Engineer: The target is an extracellular matrix protein 1-like protein from Syngnathidae, possibly just one domain of it. The site is a mostly helical surface with adjoining loops, and the binder is an 87-residue minibinder.

Target sequence: PPARPTTLNLPAICSQGQGRPRYPESFFPRSGAGHFRRRAKAINRLESWYAHCCCLDTEDRDAAVLCCTRQAWKQALGQFCIEEFGTMTAHYECCRKQGDERWTCFDSELPNPDYLATPGYIAPTMPVEPDFAFDPIAC

Starting binder sequence: MLTKEKLEYFLMILEEVENNSDDEPFKEAVFKFLAKEMSALGPGGKLNKASFKSFVKFARSYVKSLLKKGISGVSLRDILREYVKSQ

Predicted starting complex, target first:
């Protein structure tokens, strides 16, 4: 899972999203990729919600975008965890933790903490992911 | 269908939502998942923000009782149906 949005990685989150992976349904075999498919869905969801956040045009834009992307990060990972509930597999280790321990656990998994684009990659067009509930008052 | 481990996991989530969650994004994720599952029961299955708190309270109590009695094999949909019956 991706690292927590910070003031340091936020520019890359907003400017380099087209160079980060997306996983249309056609990417997967017809069967046998269930674990990766669920993680890929979380990535697709999060990147769609980051794109929404990065389009905010409000007073104090940088703070609003950071707050929005942090809420998106938590909602996408929370959704990933609750969806693991319905699987036959063991729960993802970070999902077994509660509160701040869960988020710290996810943040310590740093495959691309700077949100760098993959050289030469251009993400396919993907549907906008629904159900992001951004609460600007909670910022 | 749900193992003891899965029921314990669900109970942990419900307790976090009910008791101490300042984590509104996490609570929102749980709500959206359960609302989607509730609507999948059919036309009578509705879960909204107003009823979410009562569902969480009900489900926490019900899952605790299942675990105390050593009952397994209950599905998520069975739990949702029990809530609907209790209303």
């Amino acid at each position: 899972p991706p690292a927590r949005p910070t003031t340091l990685n936020l520019p890359a989150i907003c400017s380099q999203g087209q160079g980060r992976p997306r996983y249309p349904e056609s990417f997967f075999p017809r069967s046998g990729a269930g674990h990766f498919r669920r993680r890929a869905k979380a990535i697709n969801r999060l990147e769609s919600w980051y794109a929404h956040c990065c389009c905010l045009d409000t007073e104090d834009r940088d703070a609003a975008v950071l707050c929005c992307t942090r809420q998106a990060w938590k909602q996408a990972l929370g959704q990933f965890c609750i969806e693991e509930f319905g699987t036959m597999t063991a729960h993802y280790e970070c999902c077994r933790k509660q509160g701040d321990e869960r988020w710290t656990c996810f943040d310590s998994e740093l495959p691309n903490p700077d949100y760098l684009a993959t050289p030469g990659y251009i993400a396919p067009t993907m549907p906008v992911e629904p159900d992001f509930a951004f609460d600007p008052i909670a910022c | 269908m749900l193992t003891k481990e899965k029921l314990e996991y669900f109970l942990m989530i419900l307790e976090e939502v009910e008791n101490n969650s300042d984590d509104e994004p996490f609570k929102e994720a749980v709500f959206k998942f359960l609302a989607k599952e509730m609507s999948a029961l059919g036309p009578g299955g509705k879960l909204n923000k107003a009823s979410f708190k009562s569902f969480v309270k009900f489900a926490r109590s019900y899952v605790k009782s299942l675990l105390k009695k050593g009952i397994s094999g209950v599905s998520l949909r069975d739990i949702l149906r029990e809530y609907v019956k209790s209303q």

Analyst: Every structure and binding change here is a model's prediction, with no lab measurement behind it. The binder's first helix lies along the target's Phe85, His91, Arg96 and Gln98, while its second covers Gln75, Gly78 and Ile82. Each mutant is built on, and compared with, the best design so far.

Engineer: Take phenylalanine 26 to tryptophan, in the binder's second helix. Is it predicted to be beneficial, detrimental or neutral?

Analyst: Detrimental. Phe26 rests against the target's Gly78, Arg102 and Trp103. Tryptophan keeps those neighbours and also reaches Cys81 and Ile82, so the contacts don't explain the loss. The larger ring may fit awkwardly.

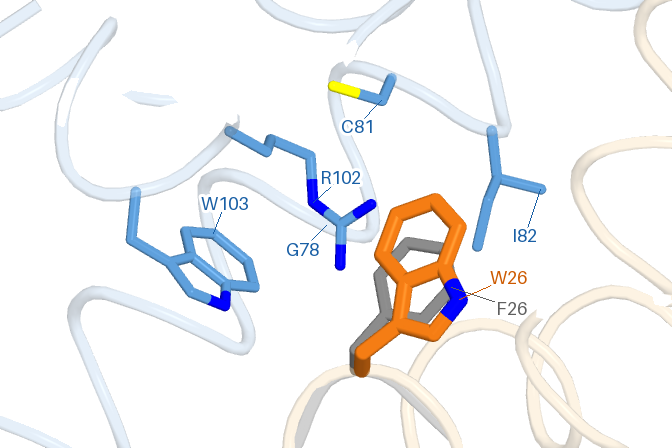
Phenylalanine 26 to tryptophan, with the old side chain gray, the new one orange, and target residues including Gly78, Arg102 and Trp103 blue. Each close-up shows one of several predicted models, with close polar atoms joined by dashes; the description keeps to bonds found in a majority of the models.

Engineer: Is the predicted effect of glutamate 16 to leucine, in the first helix, positive, negative or null?

Analyst: Negative. Glutamate forms a salt bridge with the target's Arg102 and a hydrogen bond to the Gly99 backbone. Leucine can do neither and only touches Gln98. The binder's Glu5 also loses its salt bridge to Arg96, suggesting the disturbance spreads along the helix.

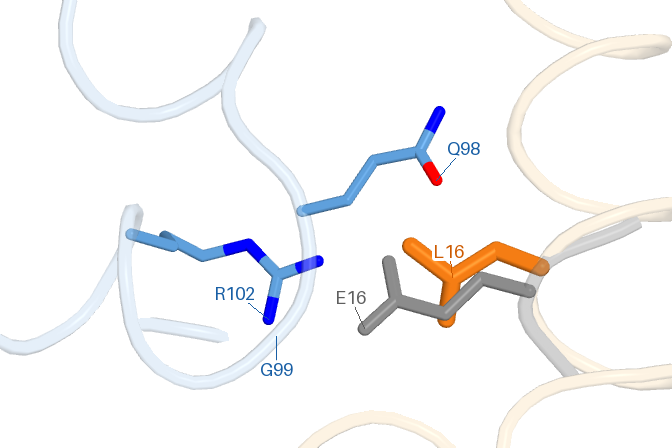
Glutamate 16 to leucine, near the target's Gln98, Gly99 and Arg102.

Engineer: With methionine 12 to isoleucine, one turn earlier, is the binder expected to hold on as well?

Analyst: No, less well. It keeps its contacts with the target's Gln98 but no longer leans on Arg96. Isoleucine branches close to the backbone, which may suit this helical position poorly.

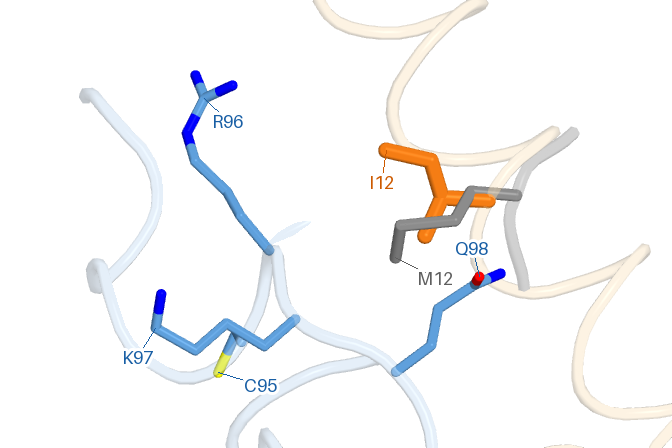
Methionine 12 to isoleucine, beside the target's Arg96 and Gln98.

Engineer: Summarise the predicted consequence of glutamate 5 to lysine with glutamate 16 to arginine.

Analyst: Greatly reduced binding, with no reliable bound arrangement. These glutamates paired with the target's Arg96 and Arg102, respectively. Charge repulsion is a plausible cause, though the mutations can't be judged separately.

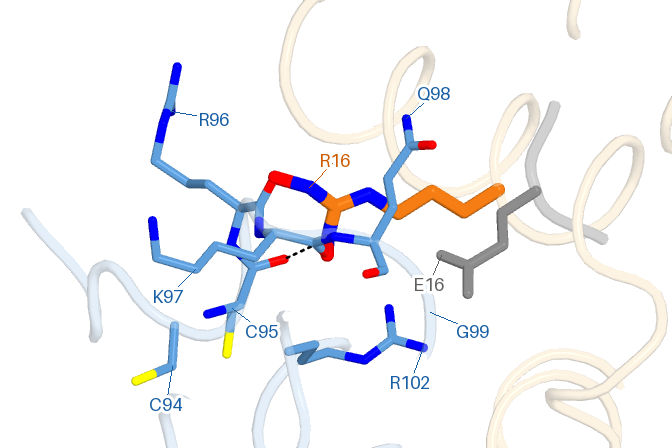
Glutamate 16 to arginine, with the target's Arg96, Gln98 and Arg102.

Engineer: Which predicted label fits glutamate 16 to serine with proline 25 to phenylalanine?

Analyst: Neutral, so neither is kept. Serine touches the target's Gln98 but gives up the Gly99 and Arg102 bonds. In the second helix, phenylalanine stays against the target's Lys74 and Gln75 and trades Gln71 for Trp103. Either both mutations matter little or they cancel.

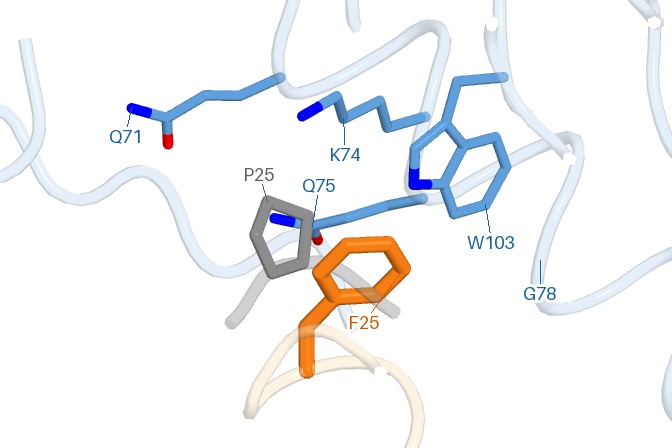
Proline 25 to phenylalanine, among the target's Gln71, Lys74, Gln75 and Trp103.

Engineer: And the predicted direction for glutamate 16 to serine alone?

Analyst: Positive, making this the best design so far. Serine still meets the target's Gln98, and a hydrogen bond to Arg102 replaces the salt bridge. The contacts alone don't show why that helps. The result does suggest that Phe25 cancelled a gain in the previous mutant.

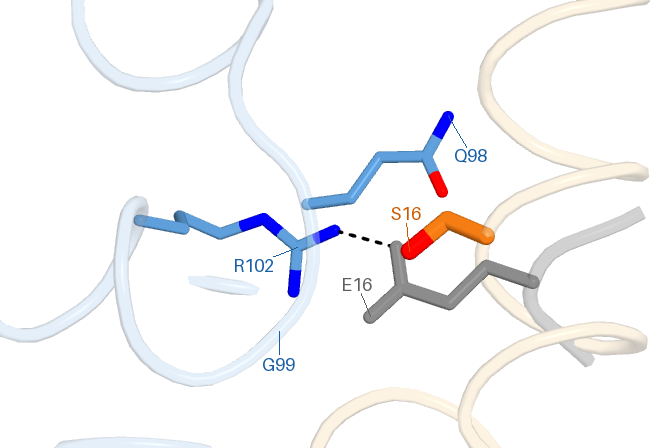
Glutamate 16 to serine, facing the target's Gln98, Gly99 and Arg102.

Engineer: With Ser16 carried forward, does tyrosine 9 to leucine, in the first helix, keep the predicted grip?

Analyst: No, it holds far less well. Tyrosine lies against the target's Phe85, His91 and Cys95 and hydrogen-bonds to the Cys81 backbone. Leucine retains only Phe85, probably because it lacks both the ring's reach and the hydroxyl.

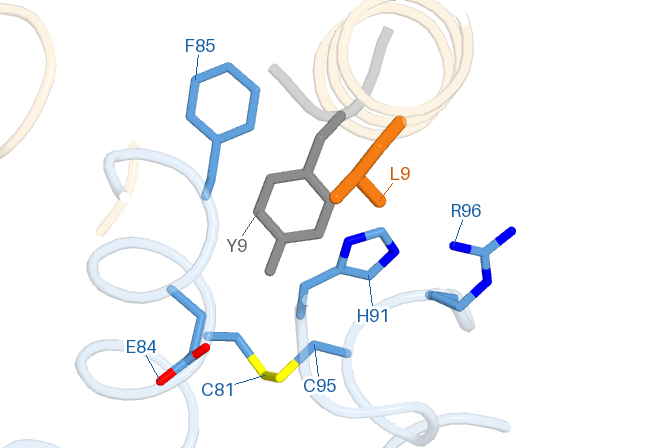
Tyrosine 9 to leucine, with the target's Cys81, Phe85, His91 and Cys95.

Engineer: What is the computed consequence of lysine 6 to asparagine with phenylalanine 33 to tyrosine?

Analyst: Enhanced binding, and both join the best design so far. In the first helix, Lys6 hydrogen-bonded to the target's backbone at Glu84, Thr87 and Thr89. The shorter asparagine bonds at Phe85 and Thr87 and nestles against Gly86, while the binder's Thr3 gains contact with Met88. In the second helix, Tyr33 keeps the target's Ile82 and exchanges Phe85 for Glu83. Neither mutation can be credited alone.

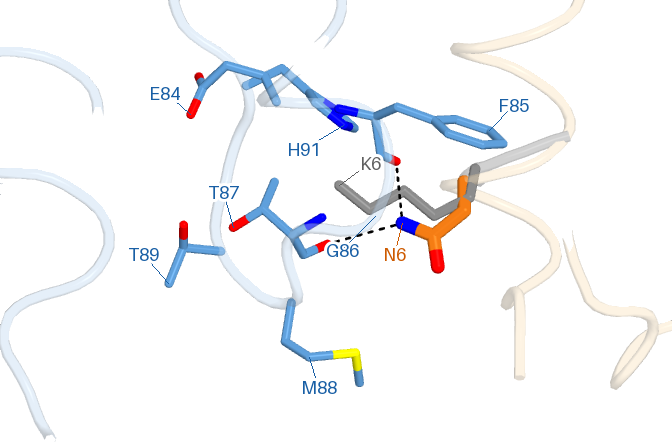
Lysine 6 to asparagine, along the target's Glu84, Phe85, Gly86, Thr87 and Thr89.

Engineer: How do the predictions class phenylalanine 26 to leucine?

Analyst: Detrimental. Leucine keeps the target's Arg102 but loses Gly78 and Trp103, and the binder's Asp23 loses its hydrogen bond to Trp103. Since tryptophan also fares worse, phenylalanine seems the best size and shape of those tried.

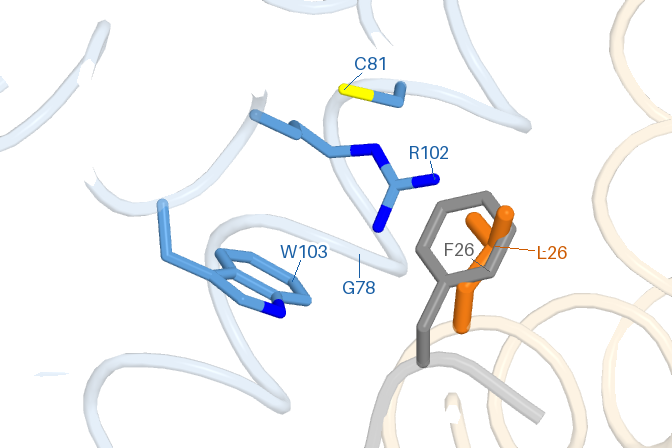
Phenylalanine 26 to leucine, near the target's Gly78, Arg102 and Trp103.

Engineer: Is the modelled effect of methionine 12 to serine positive, negative or null?

Analyst: Essentially null, so methionine stays. Serine leaves the target's Arg96 and only grazes Gln98. That makes lost Arg96 contact a weak explanation for the isoleucine result. Branching fits better, although the surrounding design has changed since then.

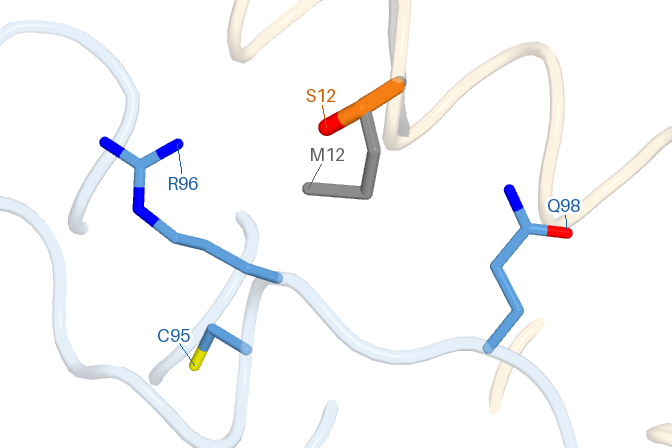
Methionine 12 to serine, beside the target's Arg96 and Gln98.

Engineer: Is the tyrosine 9 to tryptophan mutant expected to hold on as well?

Analyst: No, far less well. Tryptophan keeps much of the packing, but its hydrogen bond goes to the target's Cys95 backbone instead of Cys81. The binder's Thr3 loses Met88, and Asn6 loses Phe85 and Gly86. The bulkier ring may displace the start of the helix.

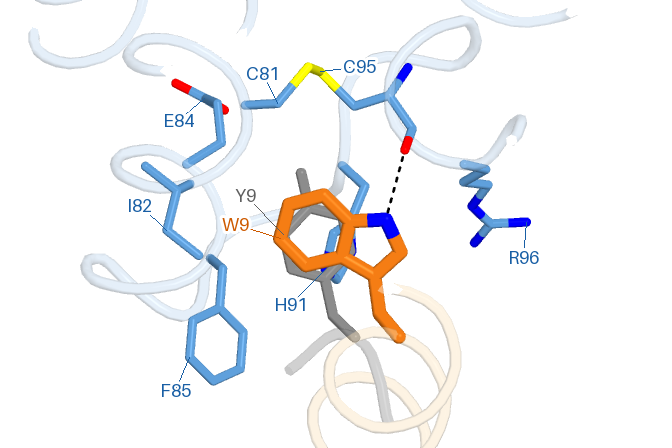
Tyrosine 9 to tryptophan, among the target's Cys81, Phe85, His91 and Cys95.

Engineer: Sum up the prediction for glutamate 28 to isoleucine, in the second helix.

Analyst: Binding is about unaltered, and glutamate stays. Isoleucine keeps contact with the target's Ala133 and drops Gln75. Glutamate had no salt bridge to the target, which may be why its charge is dispensable.

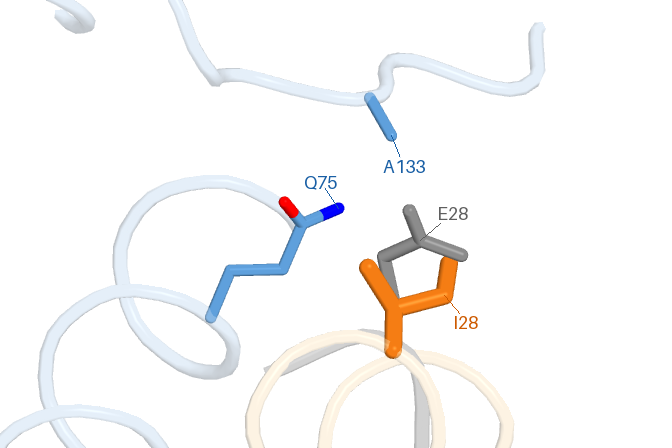
Glutamate 28 to isoleucine, with the target's Gln75 and Ala133.

Engineer: Beneficial, detrimental or neutral for proline 25 to tyrosine?

Analyst: Detrimental, in the model. Proline now touches only the target's Lys74. Tyrosine adds Gln75 and a hydrogen bond to Gln71, but the binder's Phe10 and Ile13 both come away from Ile82. The local gain may cost hydrophobic packing elsewhere.

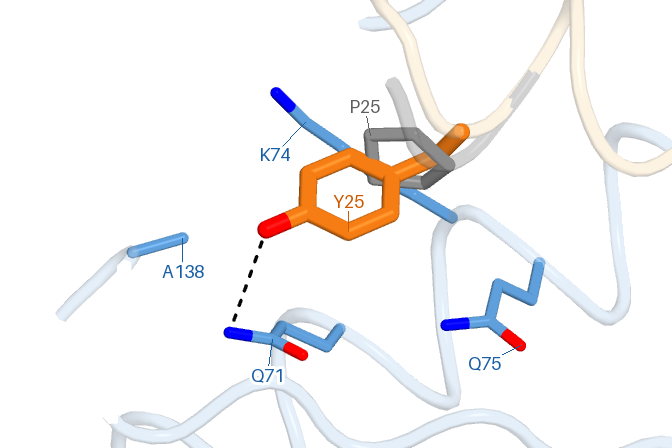
Proline 25 to tyrosine, near the target's Gln71, Lys74 and Gln75.

Engineer: Which way does predicted affinity go for tyrosine 9 to glutamine with aspartate 23 to valine?

Analyst: Strongly negative, and the model can't place the binder with confidence. Asp23, in the loop between the first two helices, had a salt bridge to the target's Arg102 and a hydrogen bond to Trp103. Valine's side chain offers neither, and glutamine lacks tyrosine's ring. Either change could be responsible.

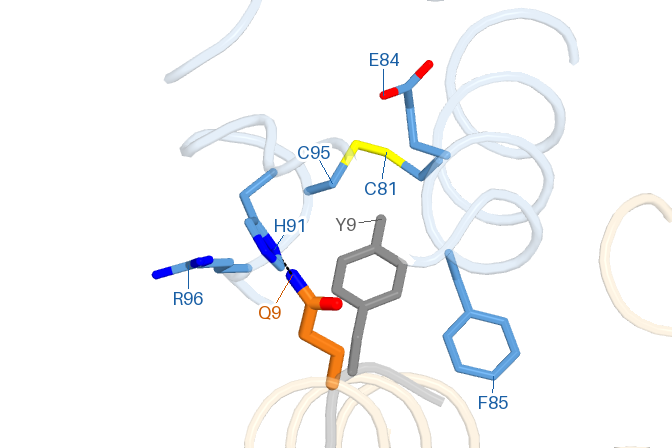
Tyrosine 9 to glutamine, with the target's Cys81, Phe85, His91 and Cys95.

Engineer: Does proline 25 to leucine preserve the predicted hold?

Analyst: No, it is far weaker. Leucine reaches the target's Gln71 and Gln75 as well as Lys74, but in the binder's preceding loop Asn20 loses Gln98 and Gly99, and Asp22 replaces Asp23 as the partner of Arg102. Proline's rigid ring may set the shape of this loop-to-helix junction, which would also fit the aromatic replacements.

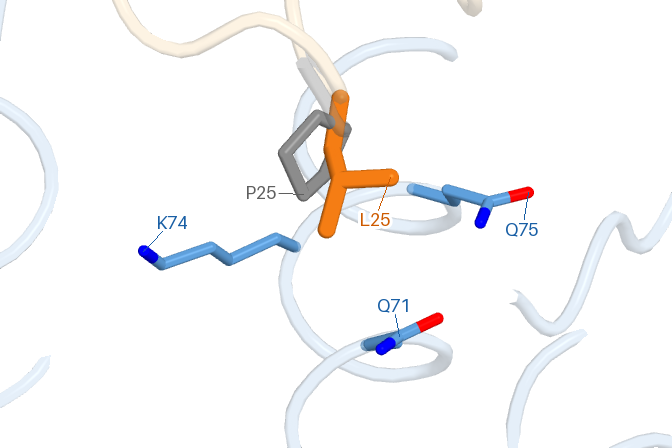
Proline 25 to leucine, against the target's Gln71, Lys74 and Gln75.

Engineer: What is the expected consequence of serine 16 to glutamine?

Analyst: Much the same binding, so serine stays. Glutamine keeps the target's Gln98 and Arg102 and adds hydrogen bonds to the Cys95 and Lys97 backbone. The binder's Asn20 and Asp23 lose packing on Gly99 and Trp103, respectively, perhaps offsetting that.

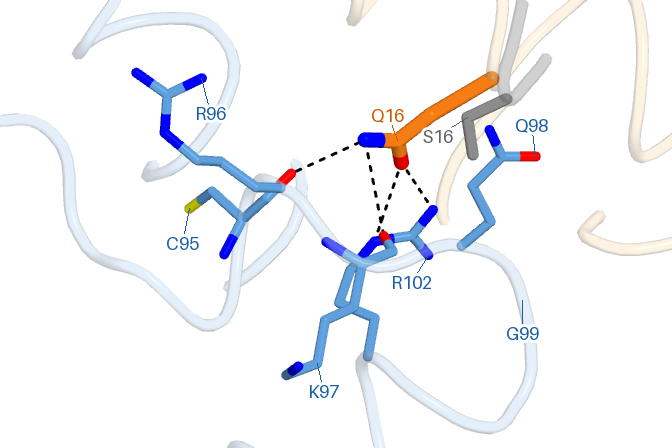
Serine 16 to glutamine, beside the target's Cys95, Lys97, Gln98 and Arg102.

Engineer: What label do the predictions give tyrosine 9 to asparagine with aspartate 23 to tryptophan?

Analyst: Strongly detrimental, with no dependable bound structure. Asparagine is probably too short to replace tyrosine, and tryptophan has no charge to pair with the target's Arg102. Since single mutations at position 9 are already so costly, this says little about Asp23 itself.

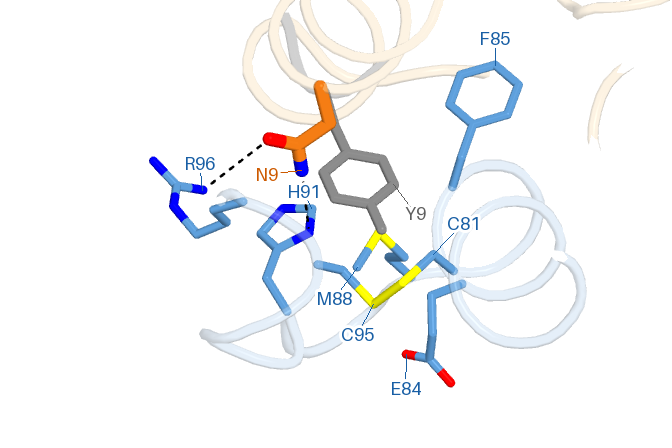
Tyrosine 9 to asparagine, with the target's Cys81, Phe85, His91 and Cys95.

Engineer: Positive, negative or null for tyrosine 9 to isoleucine?

Analyst: The prediction is strongly negative. Isoleucine loses tyrosine's packing and its bond to the target's Cys81, and merely brushes Arg96. The binder's Thr3 and Asn6 lose contacts too. Hydrophobicity alone seems insufficient here.

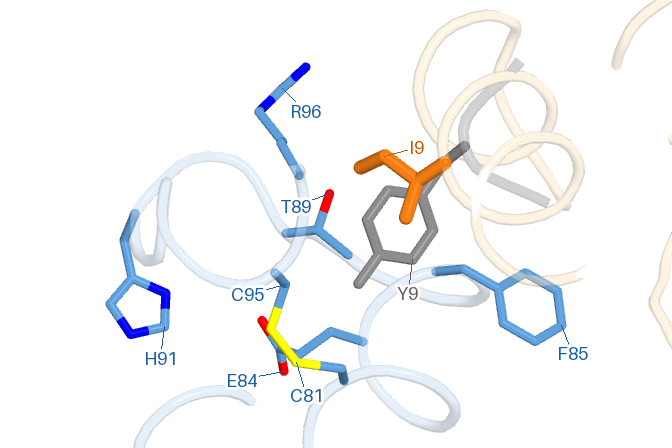
Tyrosine 9 to isoleucine, near the target's Cys81, Phe85, His91 and Arg96.

Engineer: Is the serine 16 to phenylalanine mutant predicted to hold on as well?

Analyst: Yes, about as well, so serine remains. The ring gives up the hydrogen bond to the target's Arg102 and lies along Arg96, Lys97 and Gln98. Packing can apparently stand in for that bond, so leucine's poor showing isn't simply a matter of being nonpolar.

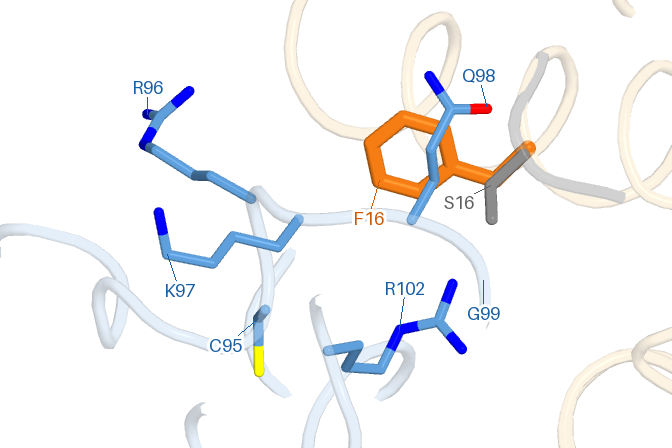
Serine 16 to phenylalanine, along the target's Arg96, Lys97, Gln98 and Arg102.

Engineer: Which design comes out best overall?

Analyst: The one combining lysine 6 to asparagine, glutamate 16 to serine and phenylalanine 33 to tyrosine. Its predicted binding is far better than the starting design's, and its interface is modelled with confidence.

Final binder sequence: MLTKENLEYFLMILESVENNSDDEPFKEAVFKYLAKEMSALGPGGKLNKASFKSFVKFARSYVKSLLKKGISGVSLRDILREYVKSQ

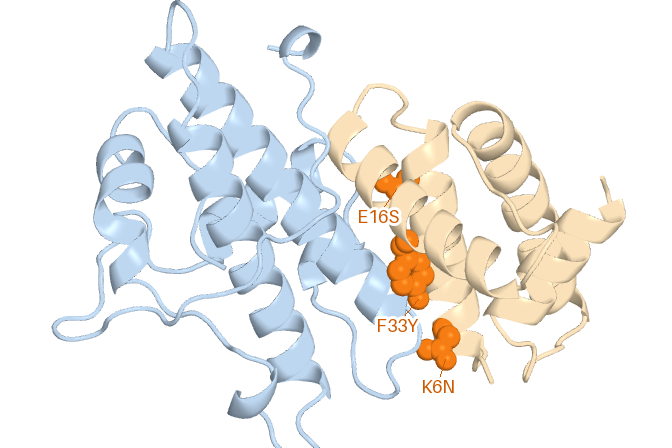
The final complex, with the target pale blue, the binder pale orange and the side chains that differ from the start as orange spheres.

Engineer: So what does this target want from a binder?

Analyst: Above all, the predictions favor tyrosine at binder position 9, its ring against the target's Phe85, His91 and Cys95 and its hydroxyl within reach of the Cys81 backbone. They favor phenylalanine at 26, against Gly78, Arg102 and Trp103, and proline at 25. The binder's Phe10 and Ile13 cover the target's Ile82, and Asp23 pairs with Arg102, though none of these is varied alone.

Asparagine at 6 and tyrosine at 33 are favored as a pair. Position 16 accepts serine, glutamine or phenylalanine, with glutamate and leucine less suitable. Positions 12 and 28 tolerate serine and isoleucine, respectively.

The predictions argue against replacing Tyr9, Pro25 or Phe26, against isoleucine at 12, and against placing positive charges at both 5 and 16, opposite the target's arginines. Extra contacts at one position are not enough, especially when the rest of the binder shifts to make room.